The starting design is a nanobody that rests its three CDR loops against a mostly helical face of an HD domain-containing protein from Pseudoalteromonas. All structures and outcomes here are computed, and none is measured.

Target: MTITHQQTITQICYLFEQFGYQHYDEICTQYSHAAQCAGLALQQKLSADTVVAAFLHDIGHLIAQQQNLTMTKQGYVNHCELGAIFLKENNFNDAVVSMVSQHVQAKRYLVAKNAGYEQTLSPASTLTLQQQGGPLSLQQANQFSAQPFFEEILQLRELDDCAKDPNMHIEPLSFWLDYLDNYLIS

Starting nanobody: QVQLVESGGGLVQAGGTLKLSCAASGSISGIFMEAWYRQAPGKQRELVASILLEVFTKYADSVKGRFTISKDNAENTLYLRMNSLKPEDTAVYYCKAYIIEEDGVGEYWGQGTQVTVSS

The predicted pose of the binder on its target:
Amino acid sequence: MTITHQQTITQICYLFEQFGYQHYDEICTQYSHAAQCAGLALQQKLSADTVVAAFLHDIGHLIAQQQNLTMTKQGYVNHCELGAIFLKENNFNDAVVSMVSQHVQAKRYLVAKNAGYEQTLSPASTLTLQQQGGPLSLQQANQFSAQPFFEEILQLRELDDCAKDPNMHIEPLSFWLDYLDNYLIS
Amino acid sequence: QVQLVESGGGLVQAGGTLKLSCAASGSISGIFMEAWYRQAPGKQRELVASILLEVFTKYADSVKGRFTISKDNAENTLYLRMNSLKPEDTAVYYCKAYIIEEDGVGEYWGQGTQVTVSS
Repeated sequence: MTITHQQTITQICYLFEQFGYQHYDEICTQYSHAAQCAGLALQQKLSADTVVAAFLHDIGHLIAQQQNLTMTKQGYVNHCELGAIFLKENNFNDAVVSMVSQHVQAKRYLVAKNAGYEQTLSPASTLTLQQQGGPLSLQQANQFSAQPFFEEILQLRELDDCAKDPNMHIEPLSFWLDYLDNYLIS
Repeated sequence: QVQLVESGGGLVQAGGTLKLSCAASGSISGIFMEAWYRQAPGKQRELVASILLEVFTKYADSVKGRFTISKDNAENTLYLRMNSLKPEDTAVYYCKAYIIEEDGVGEYWGQGTQVTVSS
């Protein structure tokens, strides 16, 4: 294990310990949502890249809380972008970075392409859809579906949509930090 | 709009010390990450040290224990103190910042400052 690797784990631990217990929505904390998303990926035997991306996909919200940033139409900091930059600067691979970077665009894509999908969104996800630009246009959807890791990005979005159950078993933070530690070694 | 200007480079003997500065100017609403990178002749640019969210420092393995990154928020200046310099530390050193803007996060680079370590 390199010292750089340990520094990454320490940063993630700090962000979740300080800000992970803020409410994600009316029924979940940010930590609970992250742990449920990663837990579902692990249960479904998805790739380690997808498990890691699921756990970290909303880390940009924790980063924004550290900086006292708020969401507005045009003045908010996009949590996907903050999370993606954090992961890229900590040497996570392109698959993980892309899944985190694009998981909101995946919502916009699915609303545009799949009849009935919008009706399945939680109240929080529906509210933020408009703030995030609404359904993708046809041109935007075509560009989105042609990108690398498109299928993995959609898979992450599906996990994200499912990770809102107050009764779901979740592992403690130490479990996911250990998972990340082993992932970064390999 | 945002400009980063490095200073403090120069020629130094092995074992010596230098302190680099990176002054930021312009309209800065928030800083997500600040970093020092370097590029030796014939090599790729590499991370030397970074500060995330004004709190988390990170160092390349090759400089840990010798280099210290720090920030003066009052002067809006990023520093790199380099101790126990080695010839392999010879490179152009670049300051980088990710700055939070209305439309997203802007990535800014300085022009670079040469550090040369003689044996």

Numbering runs sequentially along each chain, not by an antibody scheme. In CDR1, F32 sits on a hydrophobic patch formed by the target's I63, L82, I85 and F86. CDR2 lays F56 against target Y14, while CDR3 engages target E89 through K96 and Y98. This design is the first reference. Each variant is made from the current reference and replaces it only if predicted to bind better.

What happens with Y59P in CDR2 and Y98N in CDR3? The variant is much less likely to bind, by the model, and has no reliable placement. Y59 only grazes the target, but Y98 covers target I85 and hydrogen-bonds to E89. Asparagine may fall short of them, or proline may distort the backbone.

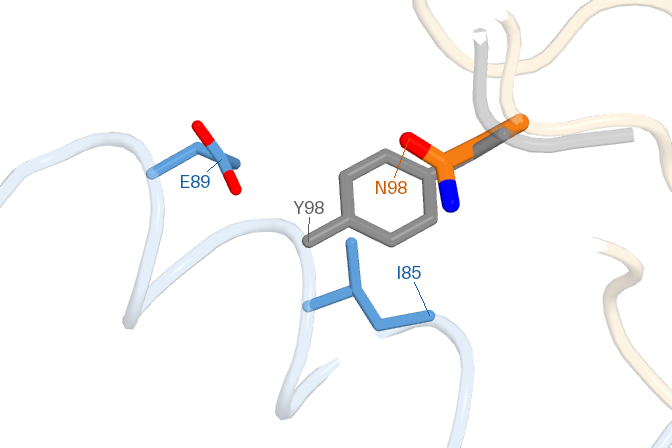
Y98N beside target I85 and E89, with the old side chain gray, the new one orange and target residues blue. Only one of the repeated predictions is pictured each time, with dashes for its possible hydrogen bonds; the discussion ignores those that don't recur across predictions.

How does V105A, alone in CDR3, fare? It is predicted to impair binding severely, leaving the pose uncertain. V105 leans on target E81 and I85, and its backbone hydrogen-bonds to E81. Alanine could still offer that backbone, so the missing methyl groups probably matter.

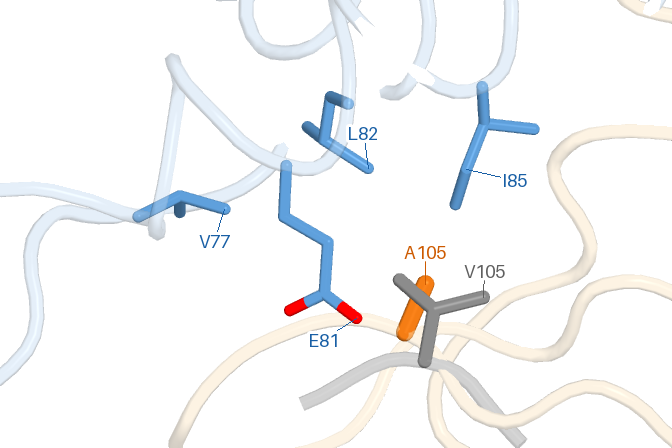
V105A near target E81, L82 and I85.

What about F32I, L53N and E102S, one in each loop? Binding becomes far less likely in the model, which cannot settle on a pose. F32 fills the hydrophobic patch, L53 meets target I63, Q66 and Q67, and E102 makes little contact. Lost nonpolar surface is a plausible cause, though the changes cannot be separated.

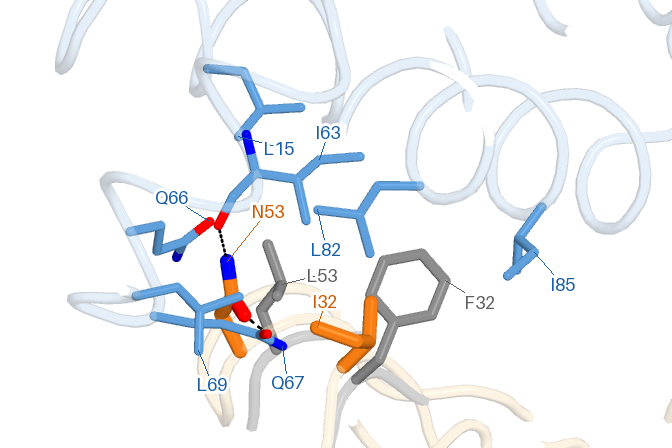
L53N and F32I among target I63, Q66, Q67, L82 and I85.

What do L53I, K58R and Y98H do together? They impair predicted binding, so the starting design remains the reference. R58 keeps lysine's hydrogen bonds to target N90 and the E89 backbone, and adds one to T8. However, I53 loses target I63, and H98 retains I85 but loses E89. Those losses may outweigh the gain.

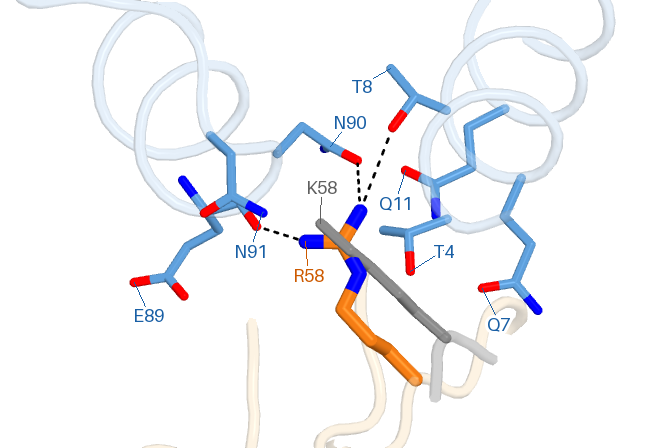
K58R beside target T4, T8, E89 and N90.

What follows from L52T in CDR2? This variant is more likely to bind, by the model, and becomes the reference. Leucine touches target F86, whereas the smaller, polar threonine meets Q11. The pose shifts, bringing binder L53 onto target Y14 and L15, and binder F56 onto T10. Some hydrogen bonding to target E89 is lost, but broader contact with the Y14 helix may compensate.

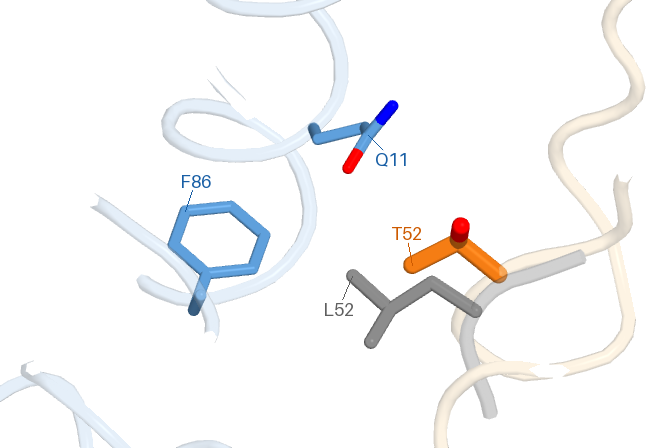
L52T with target Q11 and F86.

With T52 in place, what is the effect of F32Y and V105T? The pair is predicted to improve binding, and both are carried forward. Y32 covers the same patch as phenylalanine. T105 keeps the backbone bond to target E81 and the contact with I85, while binder V55 now reaches target Y14. Neither new hydroxyl forms a hydrogen bond to the target here, so the contacts do not clearly explain the gain.

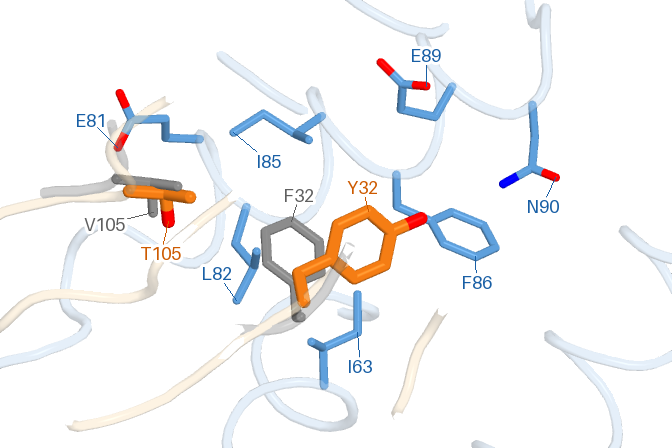
F32Y and V105T near target I63, E81, L82, I85 and F86.

How do L53G and E54G fare alongside the reversion T105V? The model finds binding less likely, and the reference stands. L53 lies against target Y14, L15, I63 and Q66, contacts that glycine largely gives up. E54 has little contact to lose, and V105 keeps the backbone bond to target E81. The pose shifts and binder V55 leaves Y14, so thinner packing or a floppier CDR2 may be responsible.

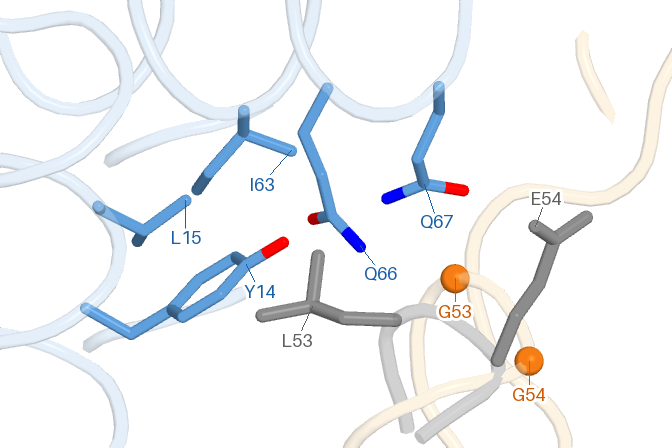
L53G and E54G beside target Y14, L15, I63, Q66 and Q67.

What if M33G, F56N and I100V come together? Predicted binding is greatly impaired, and no dependable pose emerges. In the reference, M33 touches target E89, F56 spans T10, Q11 and Y14, and I100 meets Q67, L69 and L82. Every change removes nonpolar bulk, which may loosen all three loops at once.

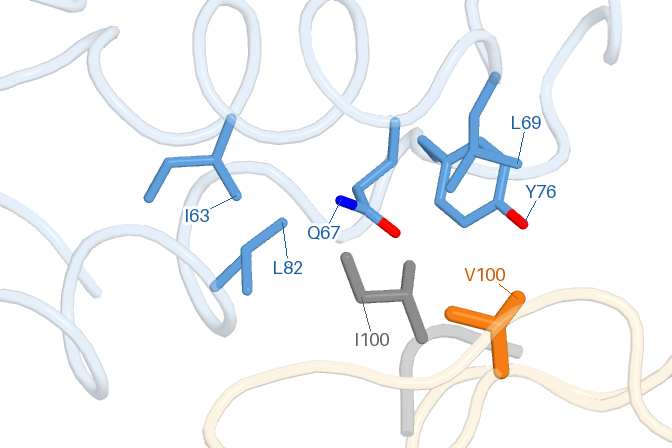
I100V laid onto the reference pose, near target Q67, L69 and L82.

Where do L53G, E54D and V55L lead? They give a variant less likely to bind, by the model, and are dropped. L55 still touches target Y14, but G53 gives up leucine's packing and D54 makes no lasting contact. As the pose shifts, binder I31 loses its backbone bond to target Q67 and binder F56 leaves T10. New hydrogen bonds from binder Y32 and Y37 apparently do not make up the difference.

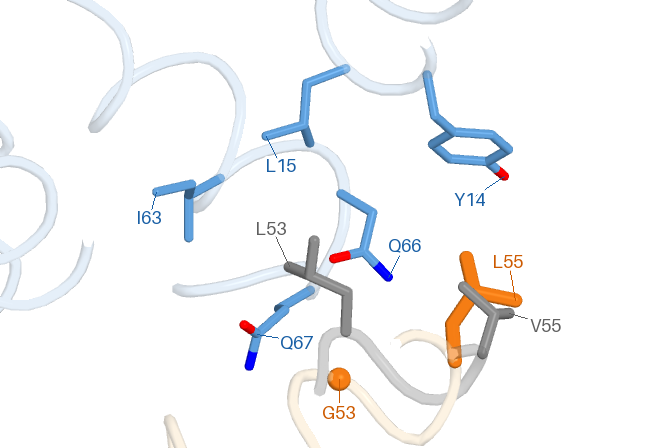
L53G and V55L near target Y14, L15, I63 and Q66.

And L53G combined with G30H and F56P? This set improves predicted binding and becomes the reference. Where G30 hardly reaches the target, H30 hydrogen-bonds to Q67 and rests on L69. P56 keeps target T10 and Y14 and makes a backbone hydrogen bond to Q11. In the shifted pose, binder Y32 leaves target F86 but bonds to Q67 and the L82 backbone. G53 again makes little contact, so its companions may make the difference, perhaps with proline stiffening CDR2.

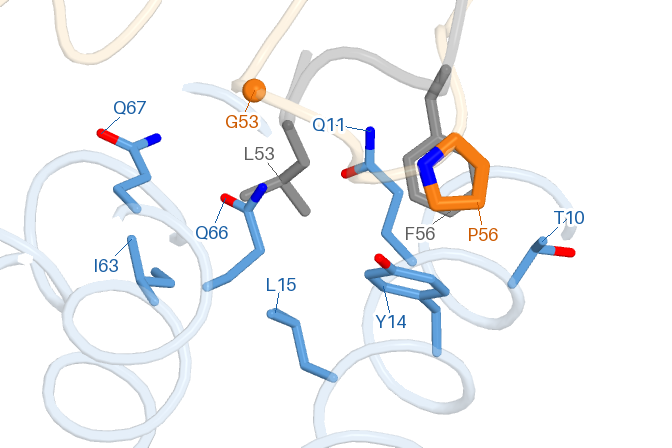
F56P and L53G with target T10, Q11, Y14, Q66 and Q67.

What does V55L do on its own? Predicted binding is essentially unchanged, and valine stays. Both side chains touch target Q11, Y14, L15 and Q66, suggesting that the site has room for an extra carbon but gains little from it.

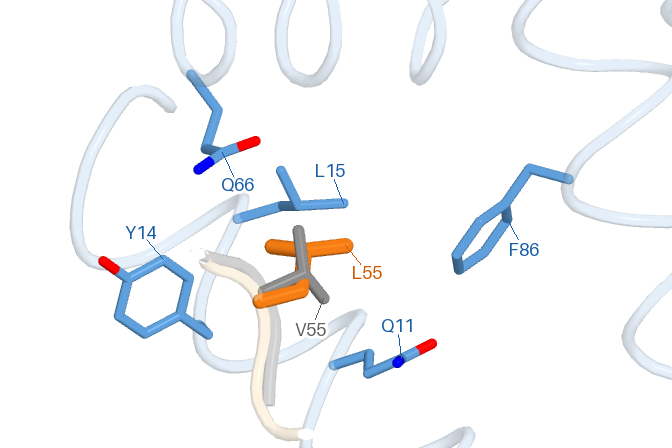
V55L among target Q11, Y14, L15 and Q66.

How does CDR3 respond to Y98K and E107R? The variant is far less likely to bind, according to the model, which cannot place it with confidence. Binder E107 lies near the like-charged target E89, so positive charge might seem welcome. Yet Y98K removes the ring that covers target I85 and bonds to E89, and that may cost more than any attraction repays.

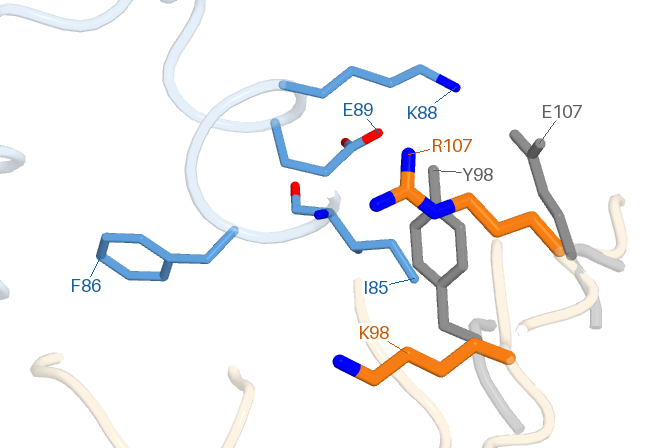
Y98K and E107R laid onto the reference pose, near target I85, K88 and E89.

What comes of T105N alone? It impairs predicted binding, so threonine remains. In this reference, T105 bonds to target E81 through both backbone and side chain, and touches I85. Asparagine merely rests against E81, and binder Y98 also loses target E89. Polarity alone seems insufficient here, and threonine's compact, branched shape probably helps seat the loop.

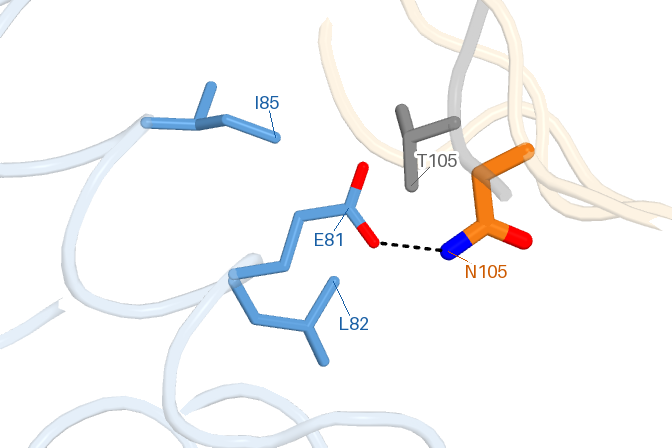
T105N beside target E81, L82 and I85.

What is the result of Y32R, K58R and Y98D? They are predicted to impair binding sharply, with no trustworthy pose. K58 bonds to target N90 and the E89 backbone, as arginine also can in an earlier variant. Suspicion therefore falls more on R32, which brings charge to the hydrophobic patch, and D98, which would set an acid beside target E89.

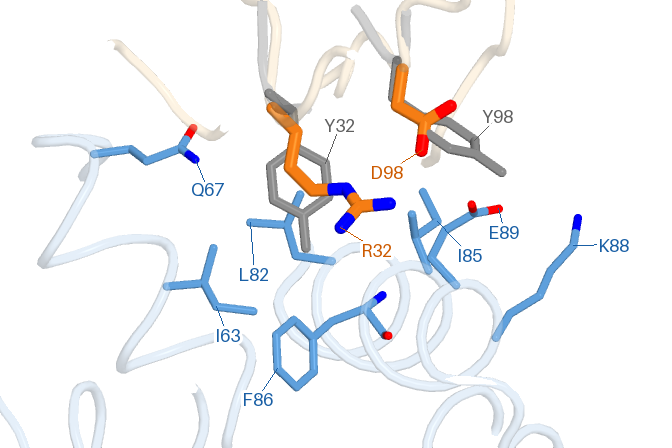
Y32R and Y98D laid onto the reference pose, with target I63, L82, I85 and E89.

How about I31T, Y32N and Y59W? By the model, binding is much less likely, and the placement is unresolved. I31 only brushes target Q67, and Y59 bonds to target Q7 through its backbone. Removing the Y32 ring from target I63, L82 and I85 is the likeliest cause, although the bulky tryptophan could contribute.

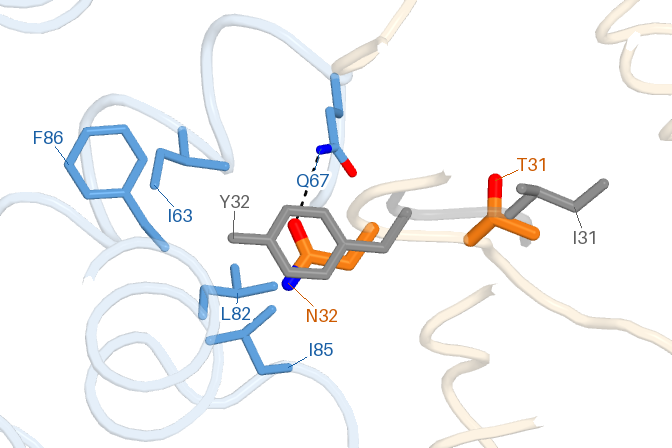
Y32N and I31T near target I63, Q67, L82 and I85.

What do G53S, K58Q and T105L bring? Predicted binding is heavily impaired, and the nanobody adopts a different pose. Position 58 trades target E89 and N90 for Y14 and Q18, position 105 leaves E81 and I85 for S174, L177 and D178, and S53 has no stable partner. Disturbing two polar anchors together may undo the original arrangement.

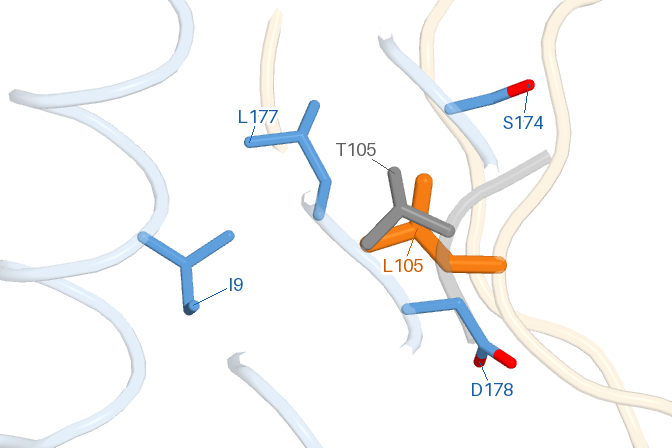
T105L near target S174, L177 and D178, with the reference binder laid onto the variant's pose.

What does P56Q do to CDR2? It makes binding less likely in the model, and proline is kept. Glutamine hydrogen-bonds to target Q66, but loses the contact with T10 and the backbone bond to Q11. Neighboring binder V55 also lets go of target Q11, L15 and Q66, which suggests that proline shapes the loop for both residues.

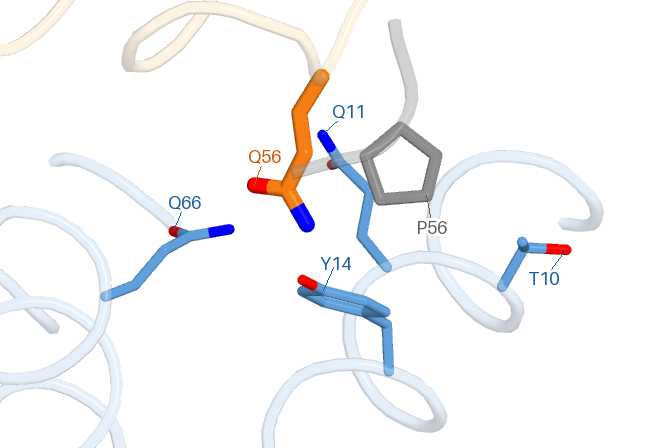
P56Q with target T10, Q11, Y14 and Q66.

The best design overall carries G30H, F32Y, L52T, L53G, F56P and V105T. Its interface is confidently predicted, and by the model it is far more likely to bind than the start.

Final nanobody: QVQLVESGGGLVQAGGTLKLSCAASGSISHIYMEAWYRQAPGKQRELVASITGEVPTKYADSVKGRFTISKDNAENTLYLRMNSLKPEDTAVYYCKAYIIEEDGTGEYWGQGTQVTVSS

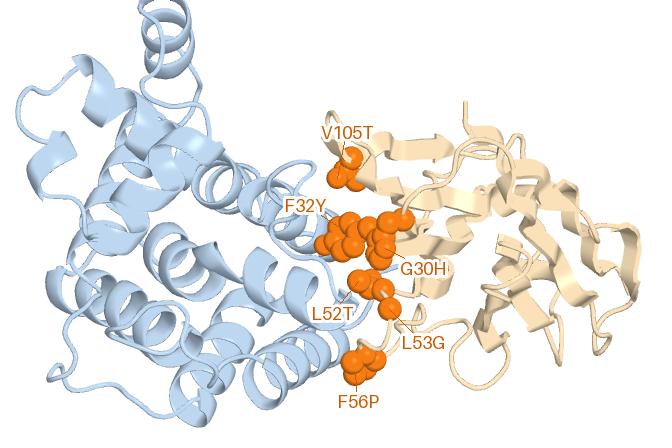
The final complex, with the target pale blue, the binder pale orange and side chains that differ from the start as orange spheres.

Against this target, the predictions favor an aromatic ring at binder position 32, over target I63, L82 and I85, and tyrosine at 98, joining binder K96 and Y37 around target E89. Position 105 suits a small, branched threonine or valine beside target E81 and I85. In CDR2, they favor threonine at 52, valine or leucine at 55 and proline at 56 along the target's Q11 and Y14, with lysine at 58 reaching target N90. Histidine at 30, facing target Q67, and glycine at 53 are supported only in combination with that proline.

The clearest things to avoid, from single changes, are alanine or asparagine at 105 and glutamine at 56. Combined changes also argue against replacing the rings at 32 and 98 with small or charged side chains. Overall, the predictions favor hydrogen bonds that accompany close nonpolar packing over those gained at its expense.